Student: How does an antibody grip a surface that mixes acidic side chains, lysines, exposed backbone and greasy patches? Ours belongs to a transglutaminase domain-containing protein from Bacillota.

Target: MLKTQAAQMGTINKAKYIHDFLINMLEHSDMSDPVKYNALQTMSAKTGVCNVYTTLFCIFSRYCGLNTGTVVYDMKDLDMKHCYNTIIMDNGEERCIDVFWDDLAGYDKYFLETKEANAISHTKR

Starting Fv: VH: DVQLQESGPSLVKPSQTLSLTCSVTGDSITSHRWSWIRKFPGNRLEYMGYVGKHGGTSYNPSLKSRISITRDTSKNQYYLDLNSVTTEDTATYYCANTPKGYWGQGTLVTVSA VL: DIVLTQSPATLSVTPGNSVSLSCRASQSVYDKLHWYQQKSHESPRLLIKYANILESGIPSRFSGSGSGTDFTLSINSVETEDFGMYFCQQNLLFPPTFGGGTKLEIK

Backbone model:
């Protein structure tokens, strides 16, 4: 089902379809509850629920033939790790996708950011 | 066009349960998370909690044991129950989807003996 | 919880003049800071999302700036319909929190 429809779409359309599918399928709230999230924050890494979004995006996108990867980094101003995806576009350009933060935002704020824009939005320690 | 409308009693006695309904039109309540937010006298806003796309909930720790948010997908409604209210729970209650900028008109609930 | 402190509490202005409203966060919220307007007997209205993105249908005289802990809402050439309360809100960490508000009133 996903593979068939994605095969008829360009790289951007496939990435967007998977992005939107995950936002609709996953529930951000289970990991954002302060009680639940505080317990997870005492664990090493402190990556939270973003890891689920990032991992599934990579799995689904690679199944559809897209060249994608993951980045895990230490957030500049918080004692937390965060993660997002990269994609190699048809012209060889690398772009960035943050499905988890787009689910939080309610729109495509972090979809296919340039590396330069991502460096600003995803400031690292 | 998405519209949210709060309904319920405007007066509740201390120690009772405050119960409100939010009716959503123009969108499915299974497509987004939906919140309850209240505004106290003096213009202080408090995010109370939400129900998510799959029915999971998250609550402000300040209300932890007193709050319950539920939904009925067949009626496209979601609900607030706030137990054991005191006069300090007097506020205007809003249903909302804050990322989309959707807010109901608000309903004033007074807690008084 | 992340505390948002708005200043001033009240700002009196003659229509036609420009104003700036401040919101300061107790810790960095990156760009996840949003601005609402609320007039008497109305629900909040989203003006600016993510520090500086104007919501559809909002007049261009509204703008936002800042990141991290210090944020500003600017209203260029205030109009009579702009008087009311203004709130900032963060949604980086749960629970989302709101500032105490700035009342914009006619001088």

Tutor: Polar groups that lose water need new partners, and greasy surfaces need a close fit. Every structure and outcome here is a computed prediction, untested by experiment. Numbering is sequential along each chain; binder residues carry VH or VL, and the rest are the target's.

Student: The first mutant combines VH p.His54Gln and VL p.Tyr50Phe. The histidine hydrogen-bonds to the Asn24 and Met25 backbone; the tyrosine rests against Ala105, Tyr107 and Lys109. What happens to engagement?

Tutor: It is predicted to be far weaker. No reliable pose emerges, so neither change can be singled out.

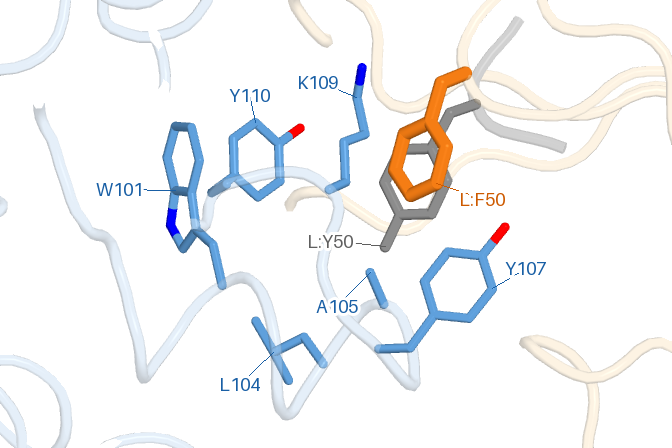
VL p.Tyr50Phe near Ala105, Tyr107 and Lys109, with the old side chain gray, the new orange and target residues blue. Here and below, any dashes link polar atoms that lie close in one sampled model; only those that persist from model to model count as bonds in the text.

Student: Are VH p.Ser58Asn and VL p.Asn91Thr favourable? The serine bonds to the Ser29 backbone; the asparagine grazes Leu104.

Tutor: No, strongly unfavourable in the prediction. The placement is uncertain, leaving no contacts to explain why.

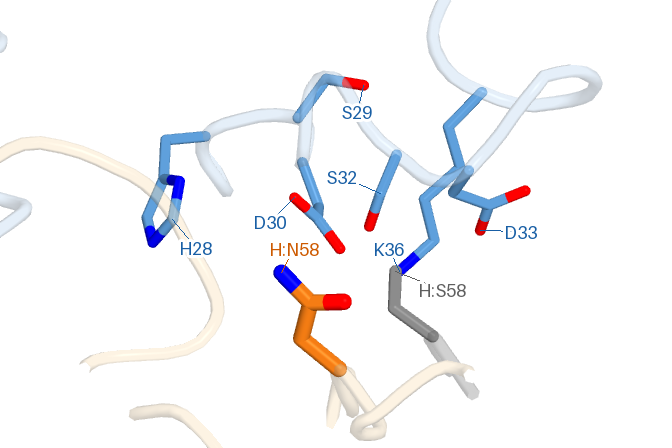
VH p.Ser58Asn near Ser29 and Asp30.

Student: VL Ser28 bonds to Asp77, while VL Tyr30 lies against Met75 and Leu78 and bonds to nearby backbone. Does binding drop with VL p.Ser28Asn and p.Tyr30Glu?

Tutor: Yes, predicted binding falls sharply, without a dependable pose. Trading a ring for an acid near Asp77 may be costly.

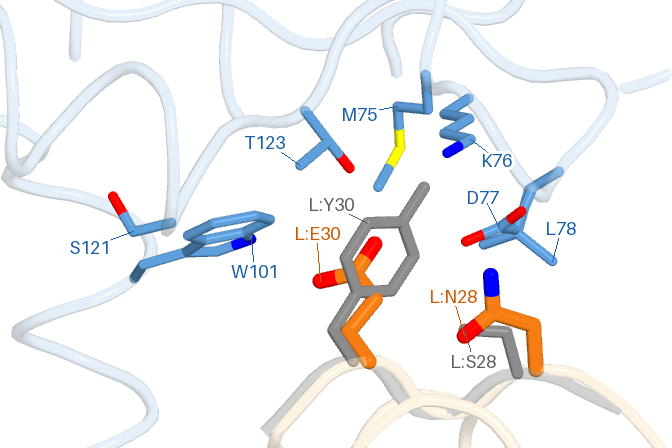
VL p.Ser28Asn and p.Tyr30Glu laid onto the earlier pose, near Met75, Asp77 and Leu78.

Student: VH Gly56, in CDR-H2, only brushes Glu27. Which binds more tightly, VH p.Gly56Tyr or the starting design?

Tutor: The mutant, by prediction, and it becomes the current lead. The ring settles against Glu27, plausibly supplying surface that glycine lacks, though the pose shifts and some contacts elsewhere disappear.

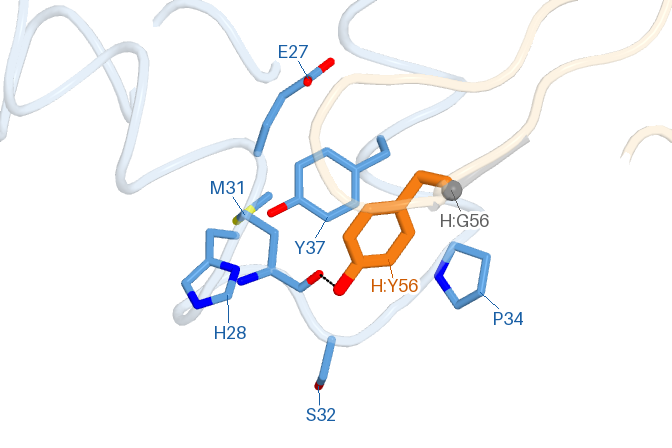
VH p.Gly56Tyr near Glu27, with the old binder laid onto the new pose.

Student: How is binding affected by VH p.Pro99Arg with VL p.Tyr50Val and p.Asn91Lys? The proline skims Leu104 and Ala105, the tyrosine covers Ala105, Tyr107 and Lys109, and the asparagine has no stable contact.

Tutor: Positively, in the model, so all three carry forward. The pose moves, and VH Arg99 takes over a salt bridge to Asp103 from VH Lys53. VL Val50 meets Ala105 and Lys109, while VL Lys91 grazes Leu104. The credit cannot be divided.

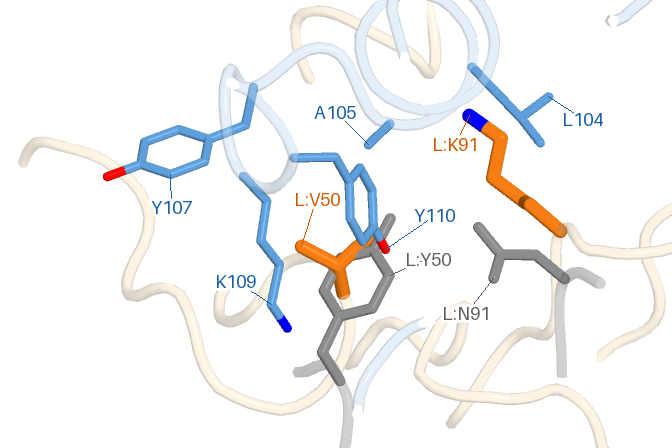
VL p.Tyr50Val and p.Asn91Lys near Leu104, Ala105 and Lys109.

Student: VH His54 now bonds to the Met25 backbone and leans on Lys46. Do VH p.His54Leu and VL p.Lys91Asn, which reverts that lightly touching lysine, strengthen or weaken binding?

Tutor: They are predicted to weaken it. In a shifted pose, VL Asn91 bonds to the Leu104 backbone and VH Leu54's backbone bonds to Glu27. Leucine cannot replace histidine's side-chain hydrogen bonding, which may matter.

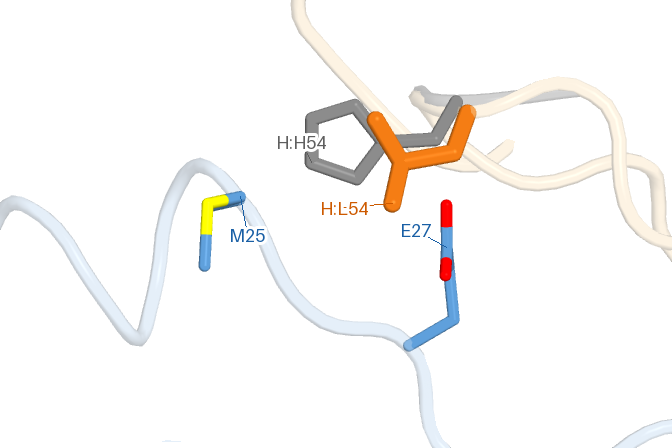
VH p.His54Leu near Met25 and Glu27, with the old binder laid onto the new pose.

Student: What follows from VH p.Tyr56Arg with VL p.Val50Thr and p.Asn52Trp? The tyrosine now contacts Ala45 and Thr47, the valine Ala105 and Lys109, and the asparagine bonds to Lys109.

Tutor: Weaker predicted engagement. VH Arg56 pairs with Asp33, VL Thr50 bonds to Tyr107 and Lys109, and VL Trp52 lies against Lys109. These reasonable-looking contacts do not explain the decline.

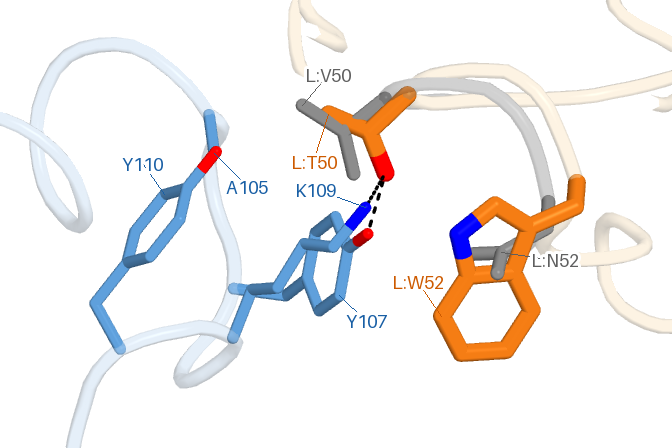
VL p.Val50Thr and p.Asn52Trp near Tyr107 and Lys109.

Student: VL Asp31 forms a salt bridge with Lys109 and bonds to Tyr110. Is VL p.Asp31Glu favourable?

Tutor: It is predicted to be neutral, so the current lead stays. The longer acid keeps the Tyr110 bond and touches Lys109 and Ser121, perhaps offsetting the lost bridge.

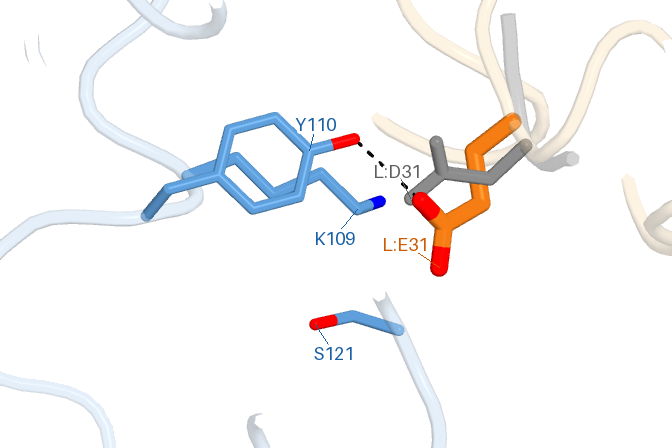
VL p.Asp31Glu near Lys109, Tyr110 and Ser121.

Student: Does binding go down with VH p.Tyr50Phe and VL p.Val50Asp? The tyrosine hardly reaches His28; the valine sits against Ala105 and Lys109.

Tutor: Yes, steeply, in the prediction. VH Phe50 touches Ser29, and VL Asp50 bridges to Lys109 and bonds to Tyr107. Stripping water from that acid may cost more than its partners repay, though the other change could contribute.

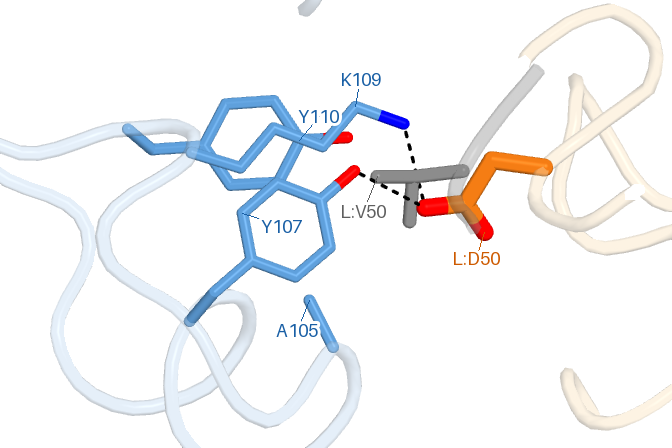
VL p.Val50Asp near Ala105, Tyr107 and Lys109.

Student: VH Gly52 just skims Glu27. Which binds better, VH p.Gly52His or the current lead?

Tutor: The current lead, by a wide predicted margin. Histidine presses against Glu27 and Thr47, while neighbouring VH Lys53 loses its bond to the Ile23 backbone. Bulk here probably disturbs the loop's fit.

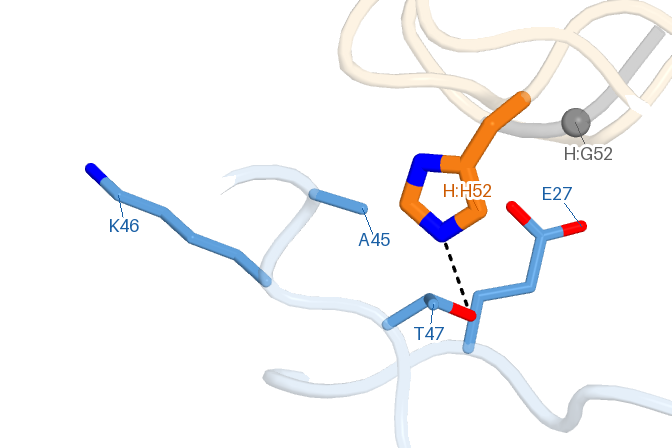
VH p.Gly52His near Glu27 and Thr47.

Student: How do VL p.Asp31Leu, p.Leu93Trp and p.Phe94His affect binding? The aspartate holds Lys109 and Tyr110, the leucine contacts Met31 and Ser32, and the phenylalanine rests on Asp30.

Tutor: Very negatively, by prediction, with no trustworthy pose. Losing the acid or crowding CDR-L3 could each be responsible.

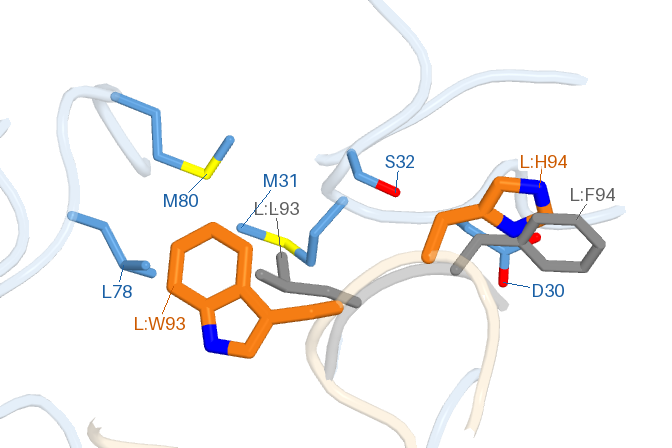
VL p.Leu93Trp and p.Phe94His laid onto the earlier pose, near Asp30, Met31 and Ser32.

Student: Do VL p.Asp31Glu and p.Lys32Ile together strengthen or weaken binding? The aspartate pairs with Lys109; the lysine lies against Trp101 and bonds to Tyr110.

Tutor: They are predicted to strengthen it, and this becomes the current lead. VL Glu31 holds Lys109 and Tyr110, while VL Ile32 nestles against Trp101, Leu104 and Ala105. Glutamate alone is neutral, so isoleucine probably drives the gain, suiting this greasy patch better than a charge does.

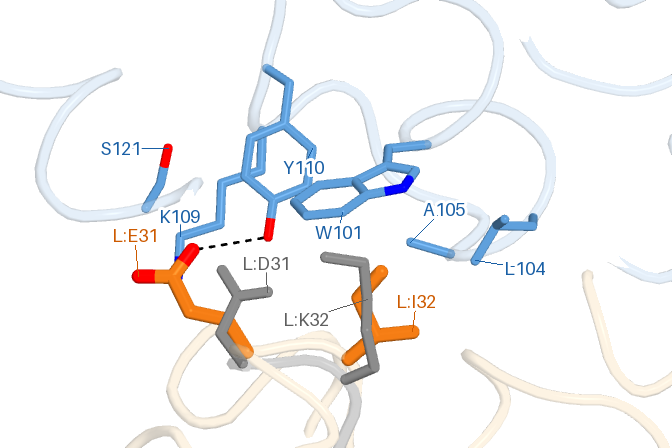
VL p.Asp31Glu and p.Lys32Ile near Trp101, Leu104, Ala105 and Lys109.

Student: VH Arg33 pairs with Glu27 and bonds to His28, VL Asn52 bonds to Lys109, and VL Ile53 touches Tyr107. What do you expect from VH p.Arg33Asp with VL p.Asn52His and p.Ile53Phe?

Tutor: Weaker engagement is predicted. VL Phe53 covers Tyr107 and Lys109, but VL His52 finds no lasting partner. VH Asp33 puts negative charge beside Glu27, so repulsion probably contributes.

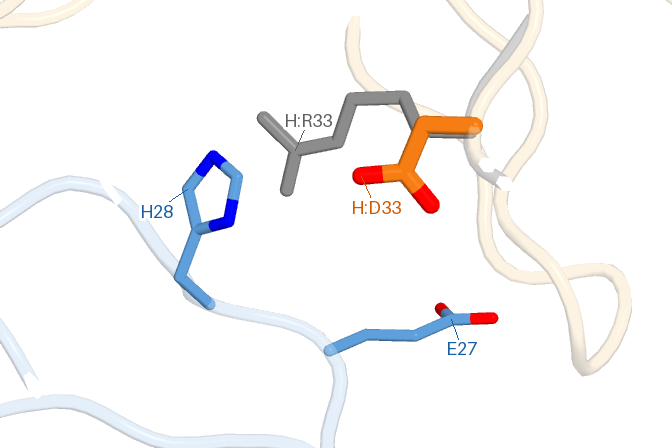
VH p.Arg33Asp near Glu27 and His28.

Student: Are VH p.Lys53His and VL p.Glu31Leu favourable? The lysine bonds to the backbone of Ile23, Asn24 and Leu26; the glutamate holds Lys109 and Tyr110.

Tutor: No, they are predicted to be unfavourable. Of those three backbone partners, VH His53 keeps only Asn24, and VL Leu31 scarcely reaches Lys109 or Tyr110. Either loss of polar pairing could account for it.

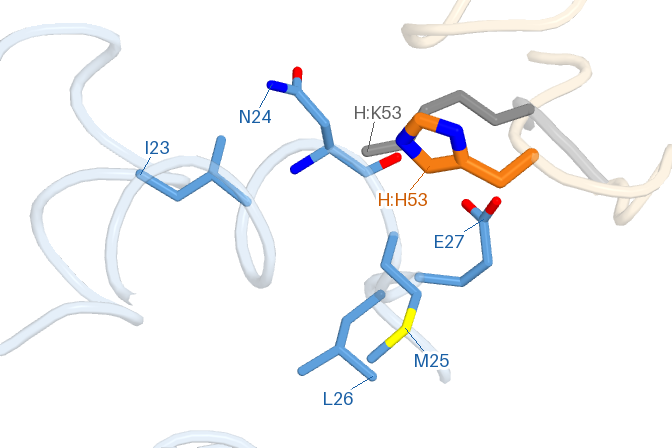
VH p.Lys53His near Ile23, Asn24 and Leu26.

Student: Does binding drop with VH p.Arg33Gln and VL p.Leu93Arg? The arginine grips Glu27 and His28; the leucine contacts Ser32, Leu78 and Met80.

Tutor: Yes, modelled binding goes down. VH Gln33 still hydrogen-bonds to Glu27 but cannot form a salt bridge, and VL Arg93 retains only Met80. Both charge pairing and hydrophobic fit seem to suffer.

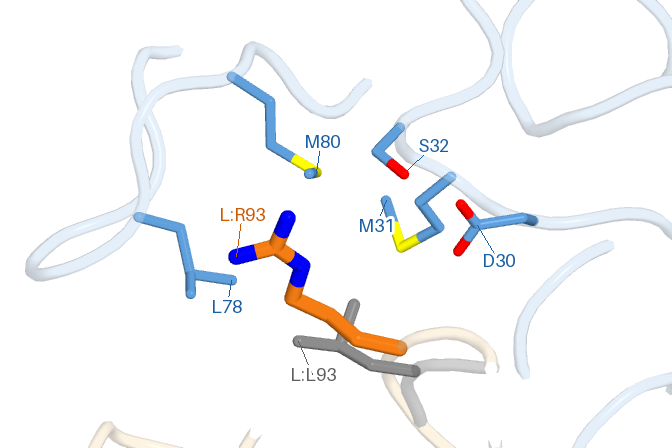
VL p.Leu93Arg near Ser32, Leu78 and Met80.

Student: VH Arg99, in CDR-H3, bridges to Asp103 and touches Gly106. How does VH p.Arg99Phe compare with the current lead?

Tutor: They look equivalent in the prediction, so arginine stays. The ring lies against His28, Leu104 and Gly106, suggesting that packing can substitute for this salt bridge.

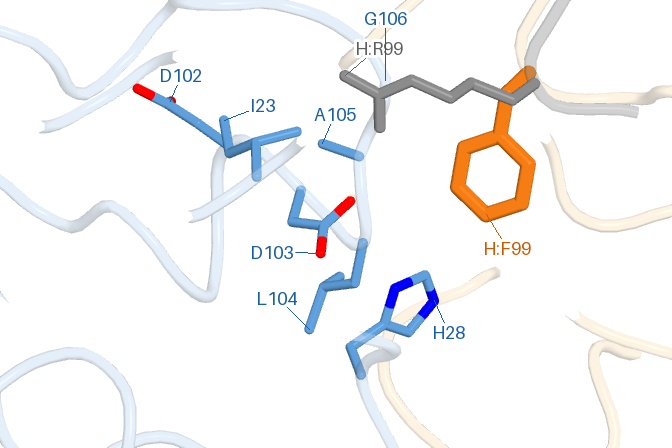
VH p.Arg99Phe near His28, Asp103, Leu104 and Gly106.

Student: How is binding affected by VH p.Tyr50His and VL p.Ser28Leu? The tyrosine brushes Glu27 and His28; the serine rests on Asp77.

Tutor: Predicted binding hardly moves, and neither change is kept. VH His50 grazes Glu27 and VL Leu28 still touches Asp77, so little seems gained or lost.

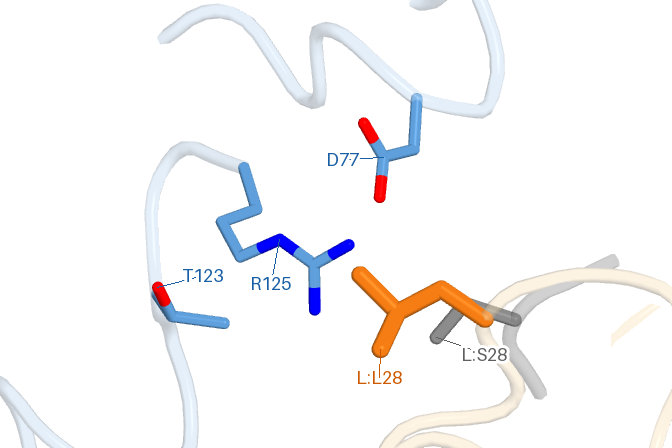
VL p.Ser28Leu near Asp77.

Student: Which design is best overall, and what does this target want?

Tutor: The best carries VH p.Gly56Tyr and p.Pro99Arg with VL p.Asp31Glu, p.Lys32Ile, p.Tyr50Val and p.Asn91Lys. Its predicted binding far exceeds the starting design's, and its interface is confidently modelled.

Final Fv: VH: DVQLQESGPSLVKPSQTLSLTCSVTGDSITSHRWSWIRKFPGNRLEYMGYVGKHGYTSYNPSLKSRISITRDTSKNQYYLDLNSVTTEDTATYYCANTRKGYWGQGTLVTVSA VL: DIVLTQSPATLSVTPGNSVSLSCRASQSVYEILHWYQQKSHESPRLLIKVANILESGIPSRFSGSGSGTDFTLSINSVETEDFGMYFCQQKLLFPPTFGGGTKLEIK

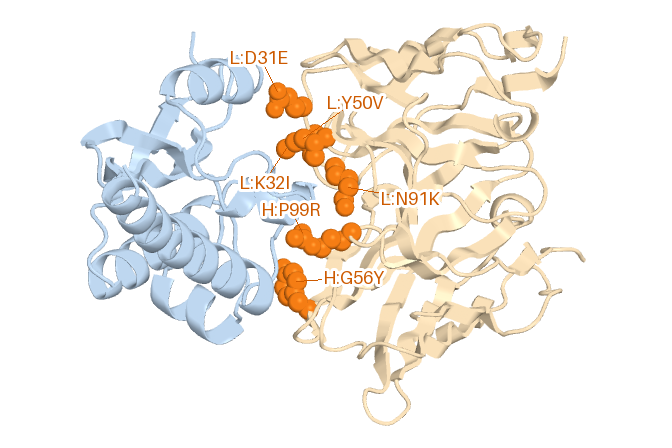
The final complex, target pale blue and binder pale orange, with side chains that differ from the start as orange spheres.

Tutor: The predictions favor polar partners along Ile23 to His28: VH Arg33 for Glu27 and His28, and VH Lys53 and His54 for exposed backbone. Nearby they favor tyrosine at VH 56 and glycine at VH 52. VH 99 accepts either arginine or phenylalanine.

In VL, they favor isoleucine at 32 against Trp101, Leu104 and Ala105, an acid at 31 for Lys109 and Tyr110, tyrosine at 30 over Met75 and Leu78, and leucine at 93 by Leu78 and Met80.

They argue against bulk at VH 52, acids at VH 33, VL 30 or VL 50, and leucine at VL 31. Only the first of these rests on a single change; the others come from combined mutants and are less certain.